# Questions for a strand edge that is greasy in the middle and charged at the end

What does this site ask of a binder? The target is a phage head-tail adapter protein from Bacteroidota, and the sequence shown may be one domain of it. Proteins of this family help join a phage's head to its tail. The site runs along a strand, T30 to R36, whose character changes on the way: L31, V32 and I33 are greasy, N34 and S35 are polar, and R36 is positively charged. Beside it lie T9 and S14, a second arginine, R64, and a loop made of N66, P67 and I68. A binder has to cover grease without stranding the polar and charged groups nearby.

Every structure and every binding effect here was computed, and none was measured.

Target: MRAGLLTDTISFYSISNTKSSSGAIIKNKTLVINSRCQVLKNTGKNGVLNSEEFNSNLLEVKVRYNPIINETLIVLLRGKTYKIENIFLNKKDNSYSISLKKVDE

The binder is a small helical protein of 76 residues. It meets the strand with the end of helix 1, the loop after it, and the first half of helix 4.

Starting design: SDYWKKAFERAFNEGYGEDAMRIFYENADGLSEKEIIEFYEKYPVIIAYYLKEIVKRNGEEKKVYRILKEQIKKHQ

## The strand's greasy middle and its charged end

Is the G17A/V45Y candidate, with one substitution at the start of helix 2 and one on helix 4, likely to gain or lose affinity for the target? It is likely to gain affinity, and it becomes the best design so far. V45 packs on the target's T30 and V32. Y45 covers those two and reaches S14 and I68 as well, while A17 settles against I33, which G17 hardly meets. A larger aromatic side chain probably buries more of this surface, but the two substitutions came together, so neither can claim the gain.

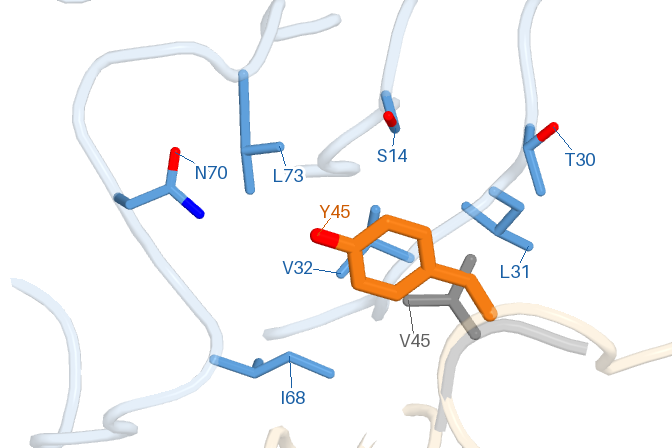
Close-up of V45Y, old side chain gray, new one orange and target residues blue, including S14, T30, V32 and I68. The close-ups each come from a single predicted structure, whose polar contacts are dashed; the text follows the consensus of the predictions, so the two can differ.

Does E14T, at the end of helix 1, reduce the binder's affinity for the target? Yes, it is predicted to reduce it, so E14 stays. E14 forms salt bridges with the target's R36 and R64, and T14 forms none, keeping only a backbone hydrogen bond to R64. F12 gains a backbone hydrogen bond with N34, which evidently does not make up the difference. The likely reason is the lost negative charge beside two arginines.

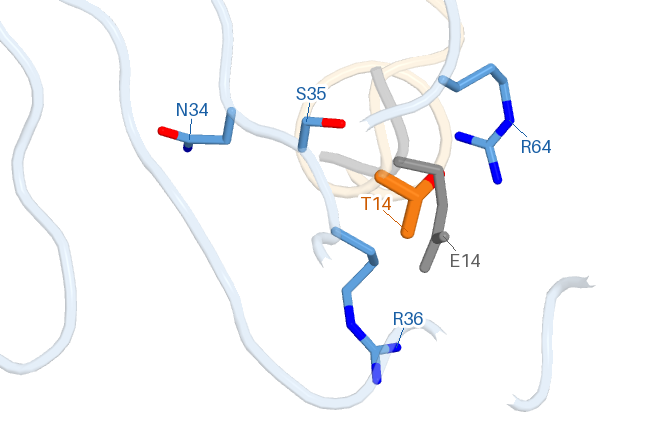
Close-up of E14T, with the target's N34, S35, R36 and R64.

## A distant loop and the middle of helix 4

Does the E60K candidate, changed in the loop after helix 4, weaken or strengthen the binder's association with the target? The prediction is that it strengthens it, and K60 is carried forward. Neither E60 nor K60 has a steady contact with the target. Two contacts even disappear elsewhere: the backbone hydrogen bond from E14 to S35, and A17's packing on I33. The substitution turns a negative charge positive, but the contacts do not explain why that should help.

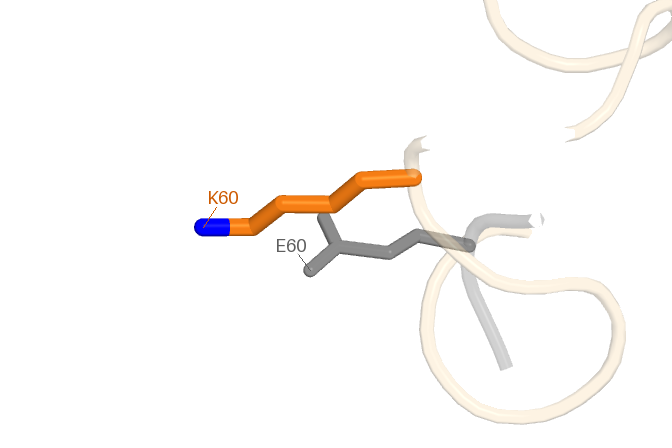
Close-up of E60K, the old binder laid onto the new pose, with no target residue close enough to be drawn.

Does I46G, in helix 4, weaken or strengthen binding to the target? In the model it weakens it badly, and I46 is kept. I46 packs on the target's I68. With G46 the prediction no longer settles on a dependable placement for the binder, so there are no new contacts to read. Glycine has no side chain to offer a greasy neighbor, which probably accounts for much of the loss.

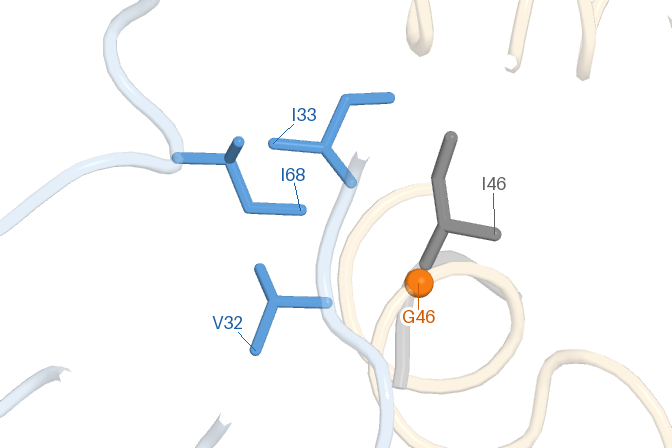
Close-up of I46G, the variant laid onto the earlier design's pose, with the target's V32, I33 and I68.

## The end of helix 1 against the strand

Is the F12N candidate, changed near the end of helix 1, likely to gain or lose affinity for the target? It is likely to gain affinity, and it becomes the best design so far. F12 packs on L31, V32 and I33. N12 gives up that packing, and its backbone hydrogen-bonds to the target's N34. The whole pose shifts: E14 loses its salt bridge with R36, but its backbone now bonds to T9 and R36, and G15 pairs with R36 backbone to backbone. A smaller, polar side chain may suit this new placement better, though the contacts alone would not have foretold the gain.

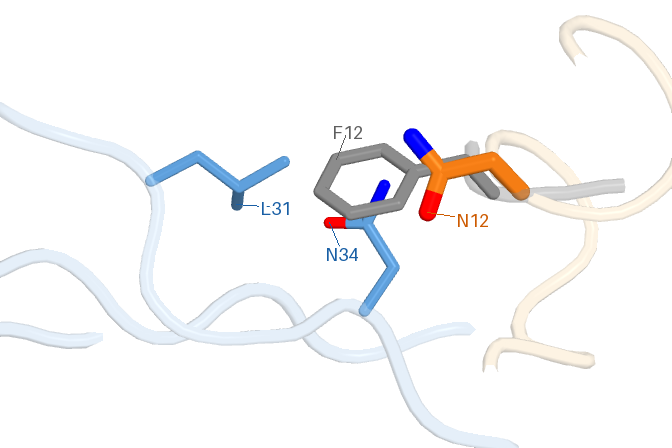
Close-up of F12N, the old binder laid onto the new pose, with the target's L31 and N34.

Does Y3E/I46V, pairing a substitution early in helix 1 with one in helix 4, reduce the binder's affinity for the target? Yes, the predicted reduction is large, and the best design so far stands. Y3 has no steady contact with the target, whereas I46 now packs on I33. The model cannot place this candidate with any assurance. Valine is slightly smaller than isoleucine and may fill the spot less well, but the pair does not show which substitution does the harm.

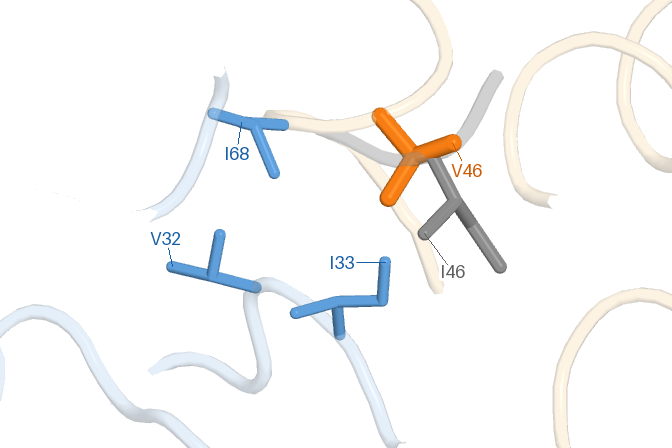
Close-up of I46V from the Y3E/I46V candidate, with the target's V32, I33 and I68.

Does the Y16K/I46V candidate, which joins the same helix 4 substitution to one in the loop after helix 1, weaken or strengthen the association of the binder with the target? It is predicted to weaken it severely, and neither substitution is kept. Y16 packs on the target's R36, and I46 on I33. Again no trustworthy pose emerges. K16 would bring a positive charge toward an arginine, a plausible fault, but I46V is present too and the blame cannot be divided.

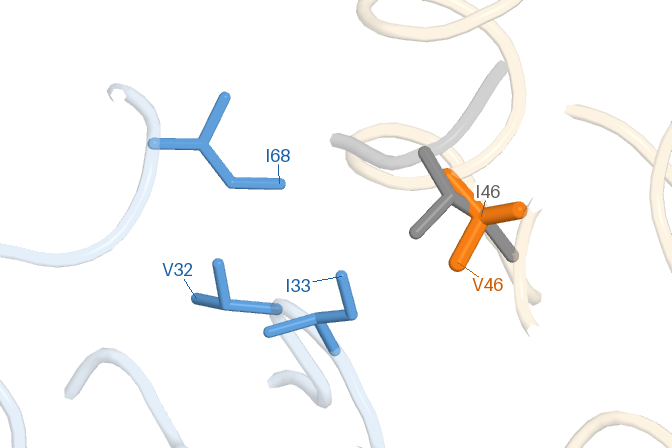
Close-up of I46V from the Y16K/I46V candidate, laid onto the earlier design's pose, with the target's V32, I33 and I68.

Does R10K, in helix 1, weaken or strengthen binding to the target? It weakens it, according to the model, so R10 remains. Neither side chain has a steady contact with the target, and both are positively charged. The one listed change is elsewhere, where the binder's Y49 stops packing on N66. That may be part of the cost, but how position 10 would bring it about is unclear.

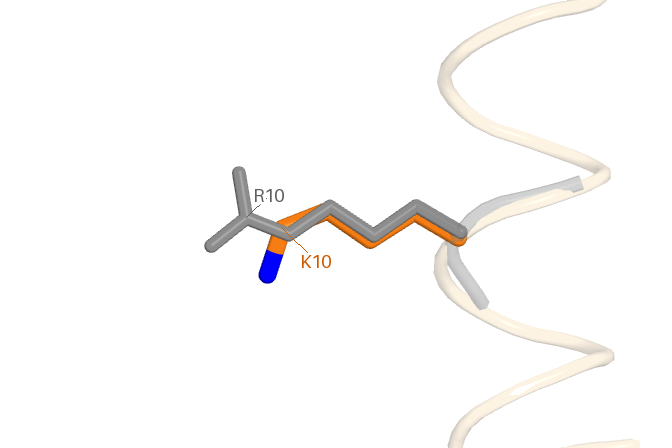
Close-up of R10K, with no target residue close enough to be drawn.

## Position 45 over the strand

Is the Y45V candidate, which puts valine back on helix 4, likely to gain or lose affinity for the target? It is likely to lose a great deal, and Y45 is retained. Y45 hydrogen-bonds to the target's S14 and packs on S14, T30 and V32. V45 keeps only the packing on V32. The simplest inference is size: valine is too small to cover what tyrosine covers here.

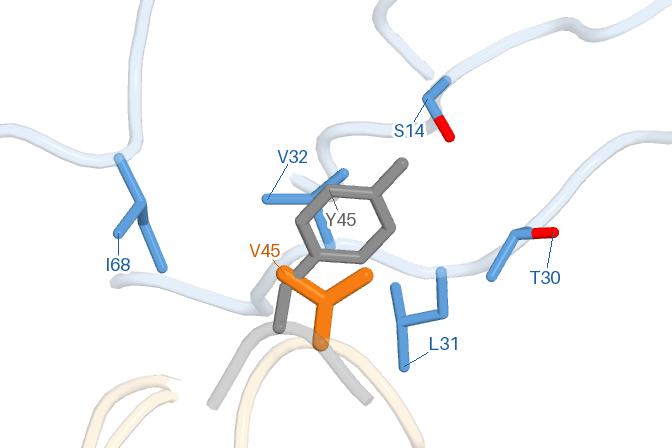
Close-up of Y45V, with the target's S14, T30, L31, V32 and I68.

Does G15Q/Y45H, a loop substitution joined to one on helix 4, reduce the binder's affinity for the target? Yes, and the predicted drop is large, so both original residues stay. G15 pairs with R36 through the backbone, and Y45 holds S14, T30 and V32. Once both are replaced, the model gives no reliable pose. Histidine is smaller and more polar than tyrosine, and glutamine adds bulk where glycine had none. Either could be at fault, and this candidate does not separate them.

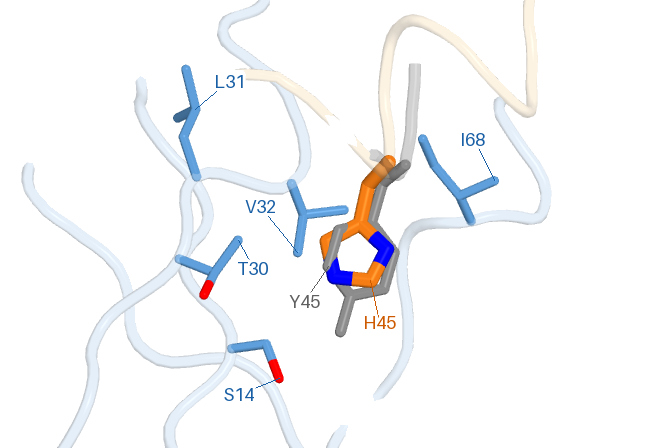
Close-up of Y45H from the G15Q/Y45H candidate, laid onto the earlier design's pose, with the target's S14, T30, L31, V32 and I68.

## The far end of helix 4 and its loop

Does the R57K candidate, changed late in helix 4, weaken or strengthen the association of the binder with the target? It is expected to do neither, and the best design so far is unchanged. R57 and K57 both lack a steady contact with the target, and both carry a positive charge. A like-for-like swap away from the interface plausibly leaves binding alone.

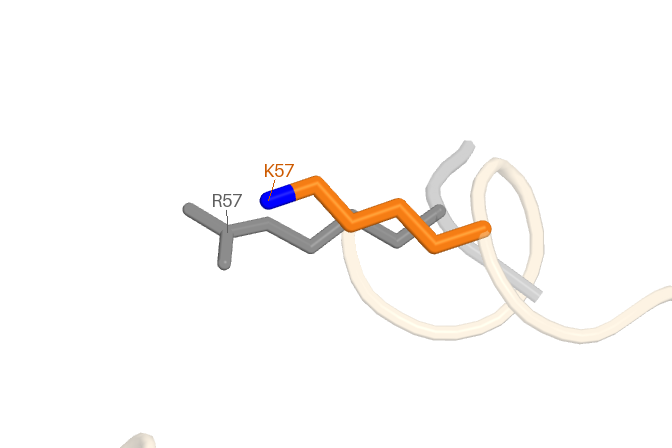
Close-up of R57K, with no target residue close enough to be drawn.

Does E61D, in the loop after helix 4, weaken or strengthen binding to the target? Neither; predicted binding is steady, and E61 stays. The negative charge is preserved and neither side chain meets the target. The backbone pairing between G15 and R36 does drop out of the pose, yet the outcome holds, which suggests that this one bond is not decisive by itself.

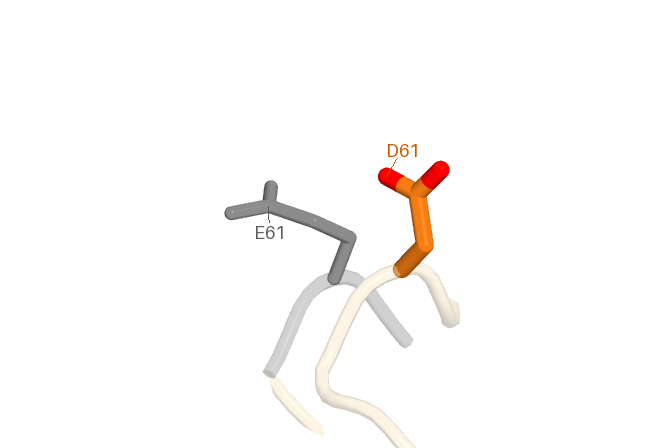
Close-up of E61D, with no target residue close enough to be drawn.

## Where helix 4 begins

Is the Y43W/P44Y candidate, changed at two neighboring positions where helix 4 begins, likely to gain or lose affinity for the target? It is likely to lose much of it, so Y43 and P44 are kept. Y43 packs on the target's L31, and P44 on T30. The model finds no placement it can stand behind for the new pair. Both substitutions add bulk, which may crowd the strand, but they were made together and cannot be judged singly.

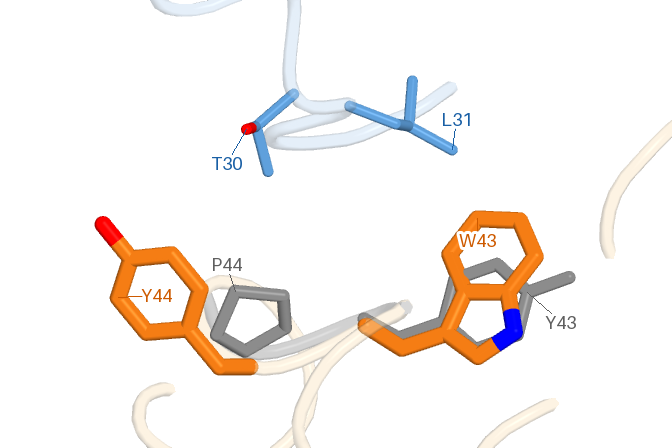
Close-up of Y43W/P44Y, the variant laid onto the earlier design's pose, with the target's T30 and L31.

Does Y45F, on helix 4, reduce the binder's affinity for the target? No, it is predicted to leave it about as it is, and Y45 stays in place. F45 loses the hydrogen bond to S14 but still packs on S14, T30 and V32. The aromatic ring therefore seems to matter more here than the hydroxyl group.

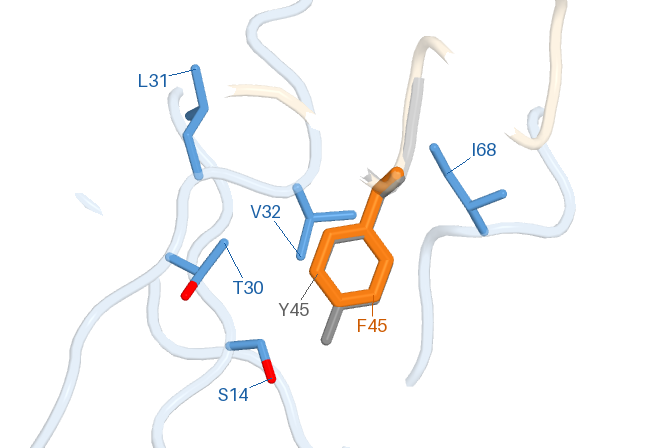
Close-up of Y45F, with the target's S14, T30, L31, V32 and I68.

## Charge and bulk along the strand

Does the E14R candidate, with its charge reversed at the end of helix 1, weaken or strengthen the association of the binder with the target? The model has it weakening the association drastically, and E14 is kept. E14's backbone hydrogen-bonds to T9 and R36. With R14 no credible pose remains. A positive side chain close to the target's own arginine is probably repelled.

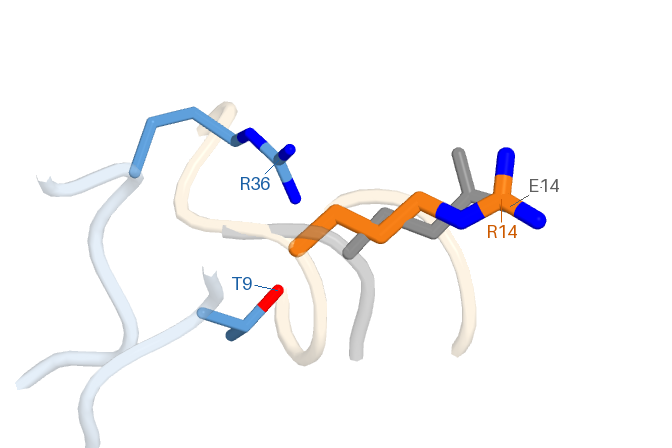
Close-up of E14R, the variant laid onto the earlier design's pose, with the target's T9 and R36.

Does N12F/Y45V, which restores the starting residues on helices 1 and 4, weaken or strengthen binding to the target? It is predicted to weaken it greatly, so N12 and Y45 stay. The pose shifts, and F12 packs on L31 through N34 while E14 regains a salt bridge with R36. V45, however, touches only V32 and I68, and the backbone bonds from E14 and G15 to R36 are gone. Y45V alone is already very costly, so valine may account for the loss. What F12 adds or subtracts is not resolved.

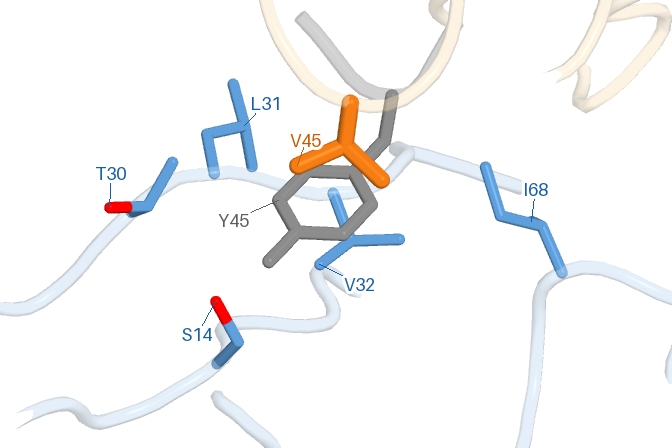
Close-up of Y45V from the N12F/Y45V candidate, with the target's S14, T30, L31, V32 and I68.

Is the E14D candidate, again at the end of helix 1, likely to gain or lose affinity for the target? Likely neither; affinity probably holds, and E14 remains. D14 keeps the backbone hydrogen bonds to T9 and R36. It is shorter than glutamate but has the same negative charge, which is probably why it is tolerated.

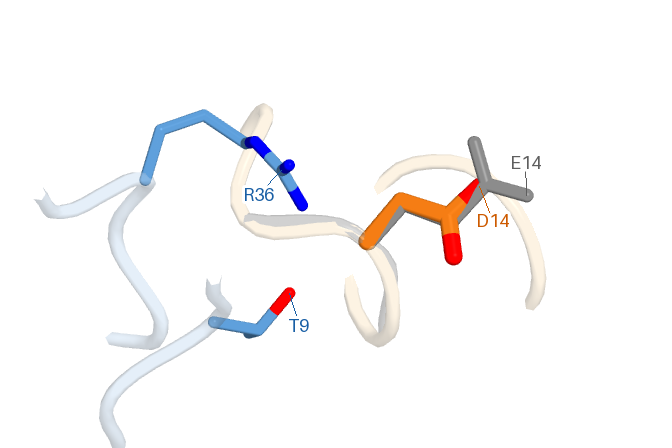
Close-up of E14D, with the target's T9 and R36.

## Helix 4 beside the target's loop

Does Y49E, in helix 4, reduce the binder's affinity for the target? Yes, by a wide margin in the prediction, and Y49 is kept. Y49 packs on the target's N66, P67 and I68. With E49 the binder's position can no longer be predicted with confidence. A charged side chain is a poor substitute for an aromatic one against proline and isoleucine.

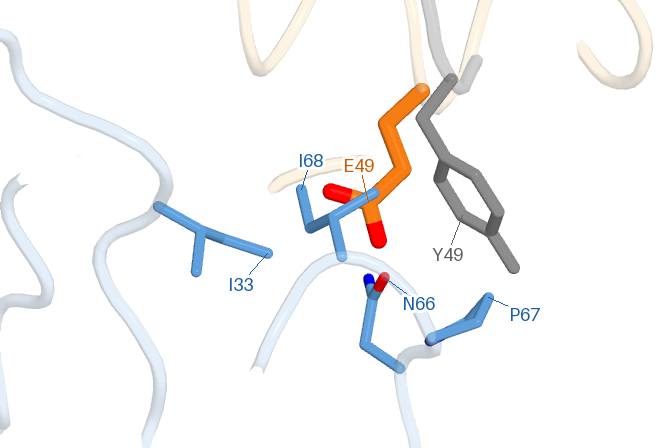
Close-up of Y49E, the variant laid onto the earlier design's pose, with the target's I33, N66, P67 and I68.

Does the Y49K candidate, with the opposite charge at that position, weaken or strengthen the association of the binder with the target? It is predicted to weaken it just as seriously, and Y49 stays. The same packing on N66, P67 and I68 is at stake, and the pose is again unreliable. Since either charge fails, the trouble is more likely the missing aromatic ring than the sign of the charge.

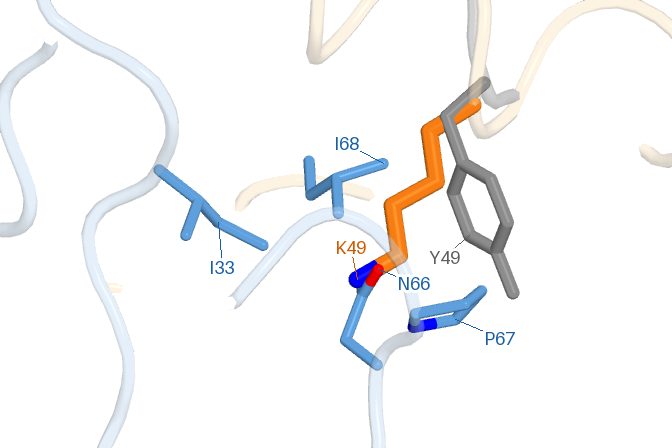
Close-up of Y49K, the variant laid onto the earlier design's pose, with the target's I33, N66, P67 and I68.

## The whole interface

Which design comes out best? It is the starting design with F12N, G17A, V45Y and E60K, predicted to bind far better than the start, in a pose the model holds with confidence.

Final design: SDYWKKAFERANNEGYAEDAMRIFYENADGLSEKEIIEFYEKYPYIIAYYLKEIVKRNGKEKKVYRILKEQIKKHQ

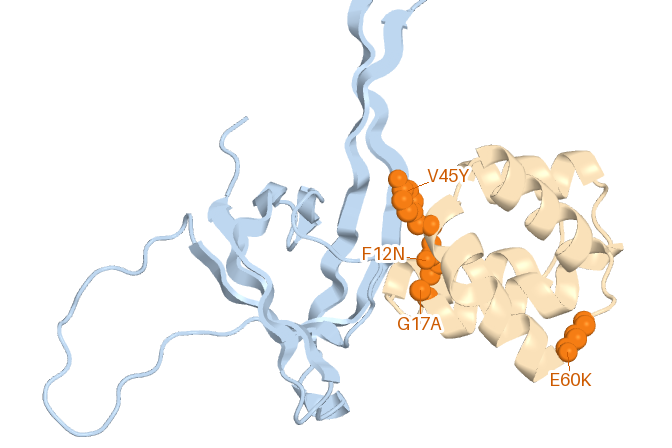
The whole final complex, target pale blue and binder pale orange, with the side chains that differ from the start as orange spheres.

What does this target want from a binder? The predictions favor a broad aromatic side chain at position 45, over S14, T30 and V32. Tyrosine and phenylalanine serve about equally, while valine falls far short. They favor tyrosine at 49 against N66, P67 and I68, and warn against a charge of either sign there. Position 46 needs a greasy side chain facing I33. Glycine fails, and valine is suspect, though it was only tried alongside other substitutions.

At position 14, near R36, the predictions favor a negative charge: aspartate matches glutamate, threonine is worse and arginine much worse. At position 12, asparagine does better than phenylalanine in the one direct comparison, so more greasy contact is not always better. Y16, Y43, P44 and G15 all touch the strand and are best left alone for now, since they were changed only in combinations that failed.

Away from the interface, E60K helps and R10K hurts for reasons the contacts do not show, so distant positions deserve testing too.